# Designing a helical minibinder for a Nocardioides DUF6752 protein

Target, a DUF6752 domain-containing protein from Nocardioides (possibly one domain of it): MGRVREALTRGRAIAELHARIDELEAEVQETRRLHRRVAELTDIVEELLVPVAQRDEAKLRESLEKYSASW

Starting minibinder, 85 residues: SKENEEIRKLLVKASKLLIKFVEEIGKSNPKLRKKLEKVAKKIYKKAKKAKTHEELSKIFKEVKKELQKVLEEVLKELEEEKENN

Predicted complex (target, then binder):
């Protein structure tokens, strides 16, 4: 009884550590996803500045269409 | 974290670019410039102080929303300029 209970307790502790690691990995992946999305947005904004500064409506619309899936 | 700091720096850059957008459209419409500039500067100040993932994620959504609004106003102004010229 004591050895079986101790083994089950150790198995639960190991399982809890694995769950904790999975949670941390998910948090890391969420942060990396946000980083990628922010970088993409920043690049888009930077690219749009030129046609805006030039007041070129056709080029601005072309650039927006090109990146429409990123919005 | 270090990655959060990189995200924050990019959001600061993106919000500075939004301010530049507002400056460009504001050359012909000072009232619209003042309104949009106030919002863009508020986002910029939030981005400079943000530290957590949750704060950064919220600011990203604010930048996206404001960018869409600014671009809609830019396109509207450019269309009006063509009609008036």
């Amino acid at each position: 009884m004591g050895r079986v209970r101790e083994a089950l307790t150790r198995g639960r502790a190991i399982a809890e550590l694995h769950a904790r690691i999975d949670e941390l990995e998910a948090e890391v992946q969420e942060t990396r996803r946000l980083h990628r999305r922010v970088a993409e947005l920043t690049d888009i904004v930077e690219e749009l500045l030129v046609p805006v500064a030039q007041r070129d409506e056709a080029k601005l619309r072309e650039s927006l269409e090109k990146y429409s899936a990123s919005w | 974290s270090k990655e959060n700091e990189e995200i924050r720096k990019l959001l600061v850059k993106a919000s500075k670019l939004l301010i530049k957008f507002v400056e460009e459209i504001g050359k012909s419409n000072p009232k619209l410039r003042k309104k949009l500039e106030k919002v863009a500067k508020k986002i910029y100040k939030k981005a400079k102080k943000a530290k957590t993932h949750e704060e950064l994620s919220k600011i990203f959504k604010e930048v996206k929303k404001e960018l869409q609004k600014v671009l809609e106003e830019v396109l509207k102004e450019l269309e009006e300029e063509k009609e008036n010229n």

The site was a mostly helical surface with a hydrophobic stripe of target Leu34, Val38, Leu41, Val45, Leu48 and Leu49. Binder helices 1 and 3 lay along it, and the end of helix 3 formed salt bridges with target Arg55, Glu57 and Arg61.

Structures and binding changes alike come from a model's prediction of each variant's interface, not from measurement. Each candidate was built on the best design so far, called the parent, and compared with it.

## 1. L10T

The predicted effect of L10T on binding was detrimental. In helix 1, Leu10 had rested against target Val38, Ala39 and Thr42, with a backbone hydrogen bond to Thr42. Threonine kept only the Val38 contact, probably being too short and polar to cover this patch. Leu10 stayed.

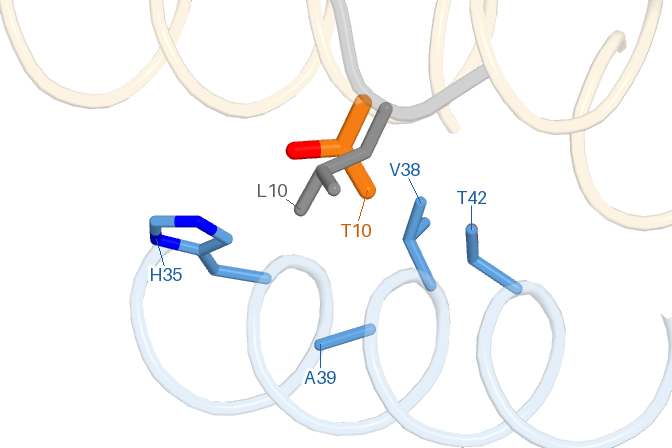
L10T, with the old side chain in gray, the new one in orange, and target His35, Val38, Ala39 and Thr42 in blue. Dashes in these pictures mark polar contacts in a single prediction; a bond that most other predictions lack is treated as absent in the text.

## 2. I7Q+I25L

With I7Q+I25L, the binder was predicted to fall far short of the parent. In helix 1, Ile7 had nestled against target Leu34, His35 and Val38, while Ile25 only grazed target Arg55. The candidate could not be placed reliably on the target and was dropped. A polar amide on the hydrophobic stripe is a plausible cause, but neither replacement was tested alone.

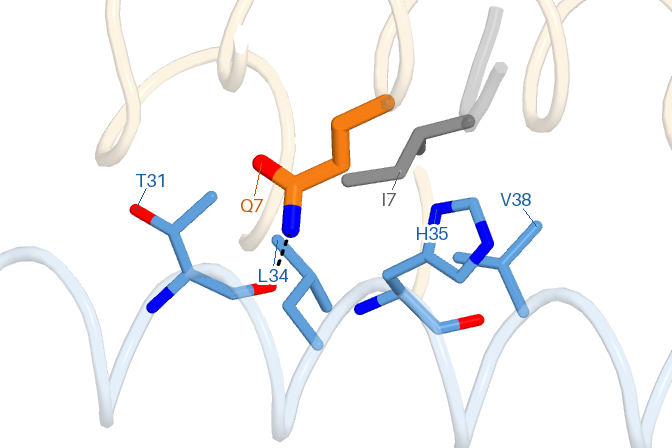
I7Q beside target Thr31, Leu34, His35 and Val38.

## 3. L17E

L17E yielded a much looser predicted binder and was discarded. Leu17, midway along helix 1, had touched target Val45 and Glu46. Glutamate met target Thr42 instead and brought its negative charge near Glu46, which lost its salt bridge to binder Lys13. Repulsion and the loss of hydrophobic contact probably both contributed.

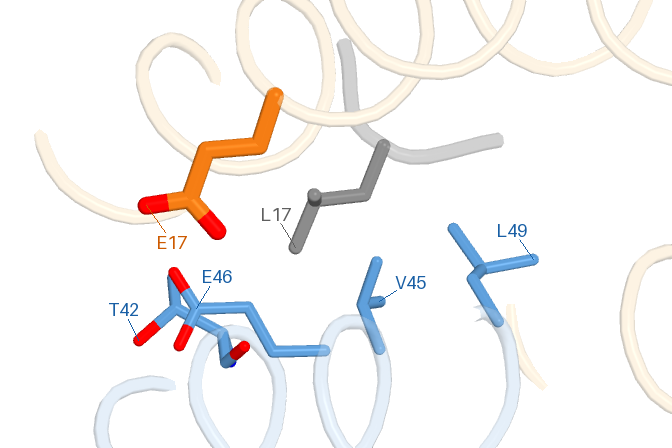
L17E with target Thr42, Val45, Glu46 and Leu49.

## 4. L75R

The computed effect of L75R was neutral. Leu75 in helix 3 had lain against target Leu60 and Arg61, whereas arginine only brushed target Ser68 and Trp71. Binder Glu77 lost its salt bridge, but binder Leu67, Leu71 and Leu78 gained contacts with target leucines, which may have compensated. The parent was retained.

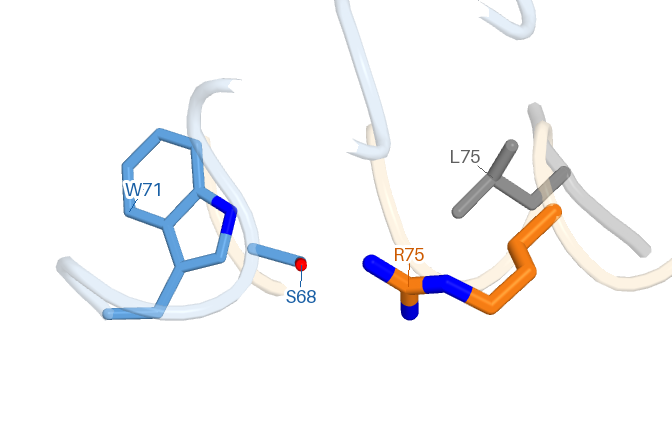
L75R near target Ser68 and Trp71, with the old binder superimposed on the new pose.

## 5. E81K

The E81K candidate was predicted to perform like the parent. Glu81, late in helix 3, had formed a salt bridge with target Arg55, and lysine found no lasting partner. That bridge appeared dispensable, perhaps because binder Glu77 paired with the same arginine. The replacement was not kept.

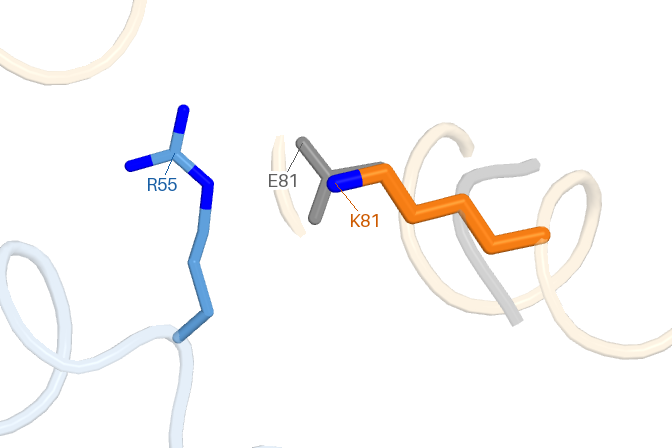
E81K and target Arg55.

## 6. I7V+F21L

I7V+F21L gave modelled binding equivalent to the parent's and was not carried forward. In helix 1, Val7 held on to target Leu34 and His35 but lost Val38. Leu21 kept phenylalanine's contacts with target Leu48 and Leu49 and exchanged Val45 for Val52. Binder Ser28 and His53 also gained hydrogen bonds to the target. Somewhat smaller hydrophobic residues seemed acceptable, at least in this combination.

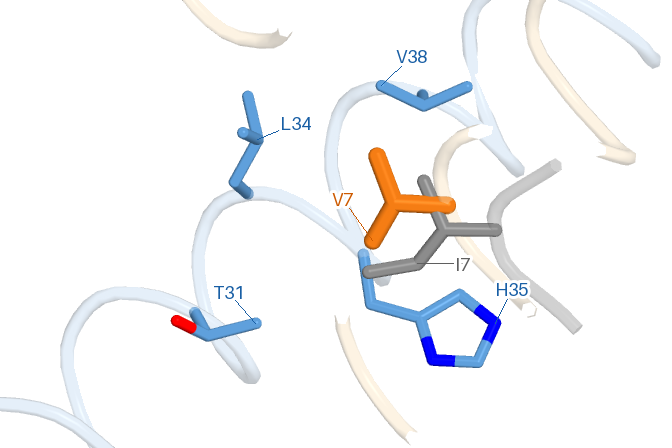
I7V with target Thr31, Leu34, His35 and Val38.

## 7. H53K+F60L

The effect of H53K+F60L on predicted binding was neutral. In helix 3, His53 had touched target Glu30 and Leu34, while lysine formed a salt bridge with Glu30 and met target Thr31. Leu60 retained the ring's contacts with target Arg37, Val38 and Leu41 but lost Leu34. The new charge pair may have offset the reduced packing. Neither replacement was adopted.

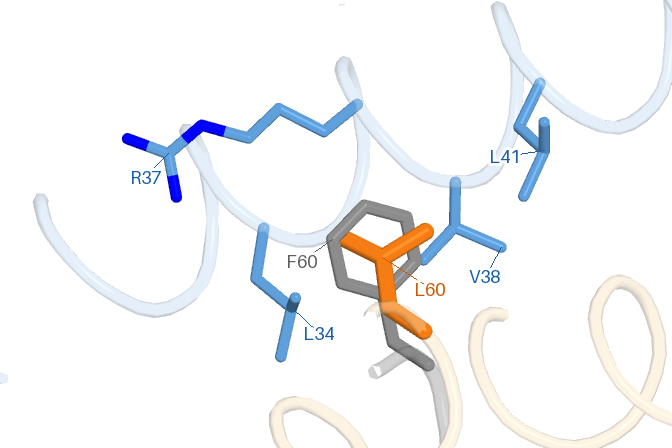
F60L among target Leu34, Arg37, Val38 and Leu41.

## 8. L78I

With L78I, the binder was predicted to outperform the parent, and it became the new parent. Near the end of helix 3, isoleucine lay against target Arg55 and Glu57 just as leucine had, while binder Leu75 gained a contact with Glu57. Branching closer to the backbone may fit better against the nonpolar stems of these charged residues, but such similar contacts do not really explain the gain.

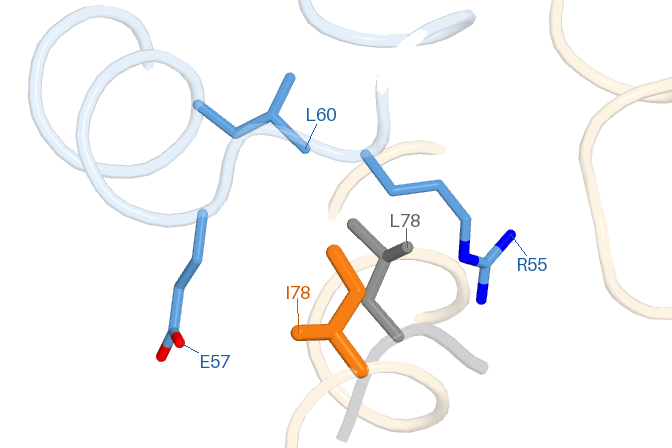
L78I beside target Arg55, Glu57 and Leu60.

## 9. L11R+E81P

L11R+E81P, applied to the new parent, yielded a far looser binder in the prediction, with no dependable placement on the target. Leu11 in helix 1 had contacted target Val38, and Glu81 had paired with target Arg55. Arginine could put a charge on the hydrophobic stripe, and proline could disrupt the end of helix 3. Either might be responsible, and both were dropped.

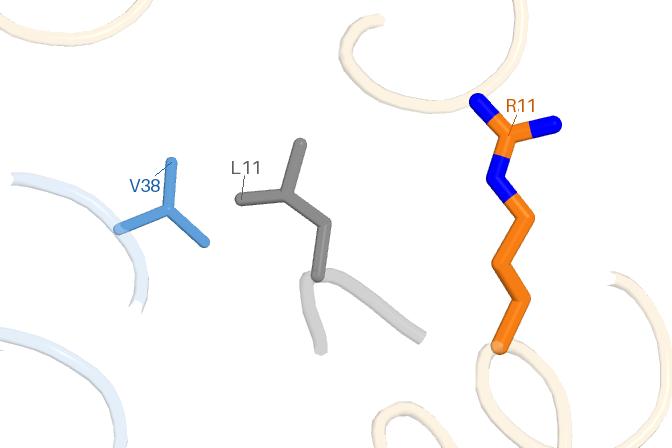
L11R near target Val38, with the variant superimposed on the parent's pose.

## 10. I7G

The modelled effect of I7G was strongly detrimental. Isoleucine's packing against target Leu34, His35 and Val38 gave way to just a backbone hydrogen bond with His35, and binder Glu3 lost contact with target Thr31 and Arg32. Glycine offers no side chain to bury and tends to destabilize helices. Since valine had been tolerated, this position probably needs some hydrophobic bulk. Ile7 stayed.

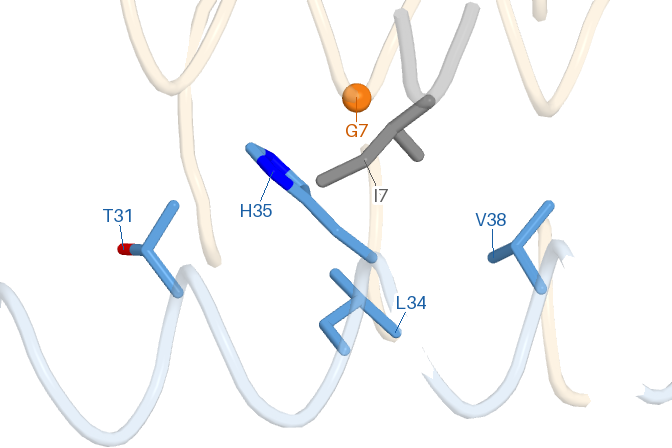
I7G with target Thr31, Leu34, His35 and Val38.

## 11. K64Q

The K64Q candidate matched the parent in predicted binding and was not kept. In this parent, Lys64 of helix 3 lay against target Leu41, Tyr67 and Trp71, with a backbone hydrogen bond to Tyr67. Glutamine preserved the Leu41 and Trp71 contacts, suggesting that the side chain's carbon stem mattered more than its charge.

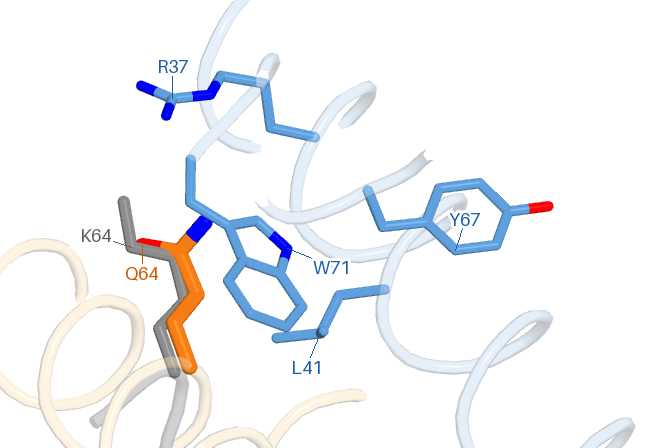
K64Q among target Arg37, Leu41, Tyr67 and Trp71.

## 12. L11M+I78Q

L11M+I78Q produced a binder expected to be much looser than the parent, and it was discarded. Leu11 had touched target Val38, and Ile78 target Arg55 and Glu57. The new complex was too uncertain for its contacts to be read. Flexible methionine or polar glutamine could have weakened the packing, but their effects could not be separated.

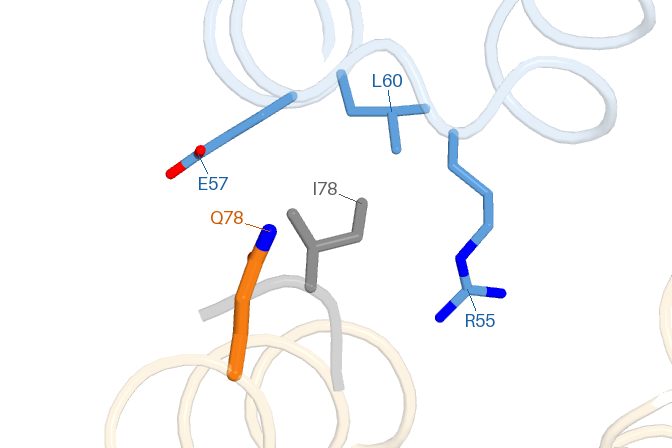
I78Q near target Arg55, Glu57 and Leu60, with the variant superimposed on the parent's pose.

## 13. Q68R

The predicted effect of Q68R was neutral. Gln68 in helix 3 had leaned on target Tyr67, and arginine leaned on target Trp71 instead. Both long side chains can lie against an aromatic ring, so this was plausibly an even trade. The parent was unchanged.

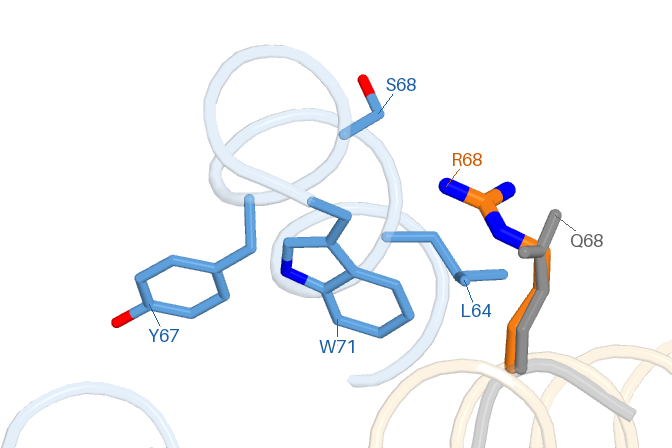
Q68R with target Leu64, Tyr67, Ser68 and Trp71.

## 14. L75F

With L75F, the binder was computed to perform like the parent. Phenylalanine kept leucine's contacts with target Glu57, Leu60 and Arg61 and also reached target Leu64, while binder Glu79 lost its salt bridge to Arg61. Together with L75R, this suggested a permissive position where extra bulk brought no net benefit. Leu75 stayed.

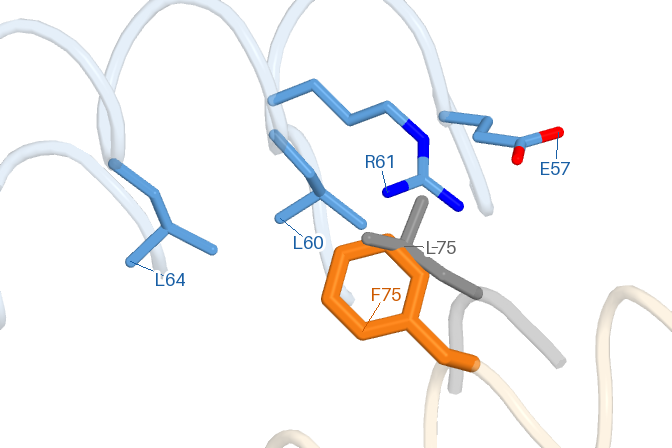
L75F beside target Glu57, Leu60, Arg61 and Leu64.

## 15. F21M+S28T

F21M+S28T yielded a tighter predicted binder, and both helix 1 replacements were carried forward. Met21 touched target Val45, Leu48, Leu49 and Val52, as Phe21 had in this parent. Neither Ser28 nor Thr28 made a persistent contact.

Nearby, binder Leu18, Lys20 and Ile25 gained contacts with target Val45, Leu49 and Val52, respectively, although binder Leu10 and Glu24 lost some of theirs. Flexible methionine may have let the helix settle more closely on the stripe, but no candidate isolated either replacement.

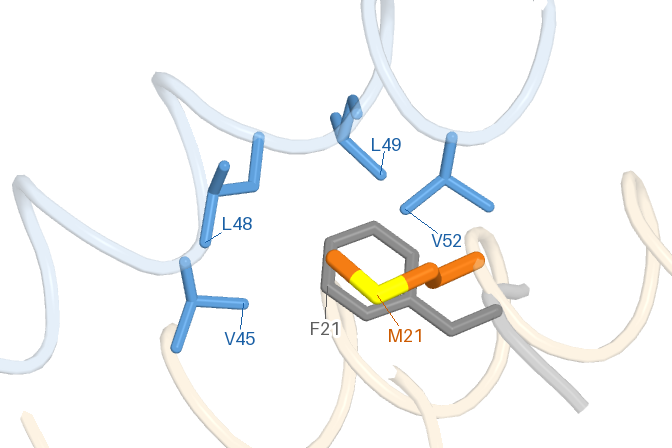
F21M among target Val45, Leu48, Leu49 and Val52.

## 16. E77D

The effect of E77D on modelled binding was neutral. Aspartate preserved the salt bridge from helix 3 to target Arg55, whose long, flexible side chain could presumably accommodate the shorter acid. Glu77 was retained.

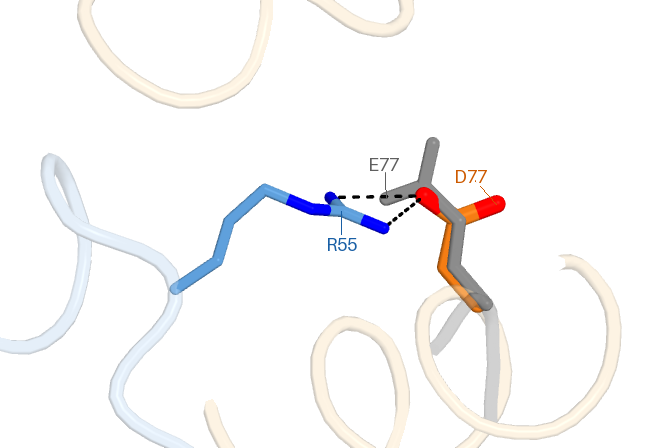
E77D and target Arg55.

## The final design

The best design was candidate 15, which carried F21M+S28T+L78I. It was predicted to bind better than the starting design, and its interface was modelled with confidence.

Final sequence: SKENEEIRKLLVKASKLLIKMVEEIGKTNPKLRKKLEKVAKKIYKKAKKAKTHEELSKIFKEVKKELQKVLEEVLKEIEEEKENN

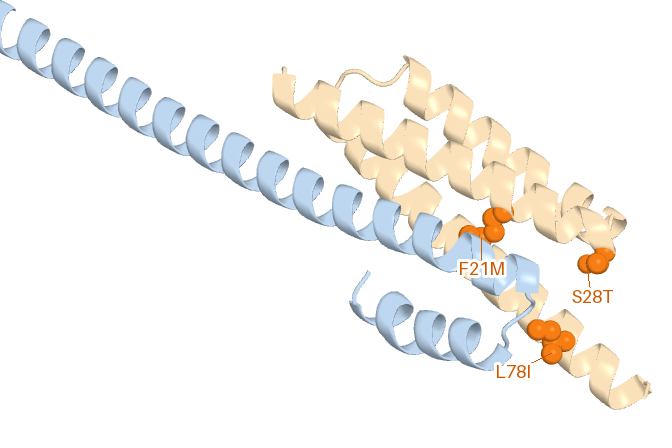
The whole final complex, with the target in pale blue, the binder in pale orange and the side chains that differ from the start as orange spheres.

## What this target wants from a binder

The predictions favor hydrophobic cover along the target's stripe from Leu34 to Val52. On binder helix 1, that means isoleucine or perhaps valine at position 7, and leucine at 10 and 17. Position 21 was hydrophobic in every candidate and did best as methionine, tested only alongside Thr28. Binder Leu11 is prudent to keep, although it was only replaced together with other residues.

On binder helix 3, Phe60, Val63, Leu67 and Leu71 completed the hydrophobic face. Of these, only Phe60 was varied, accepting leucine alongside H53K. The predictions favor isoleucine at binder position 78, against target Arg55 and Glu57. Binder positions 64, 68, 75, 77 and 81 tolerated the single replacements tried, with no gain.

The clearest things to avoid in the binder are glycine at 7, a short polar residue at 10, and an acid at 17 next to target Glu46. Glutamine at 7 or 78, leucine at 25, arginine or methionine at 11, and proline at 81 remain suspect, since each belonged to a pair with far weaker predicted binding.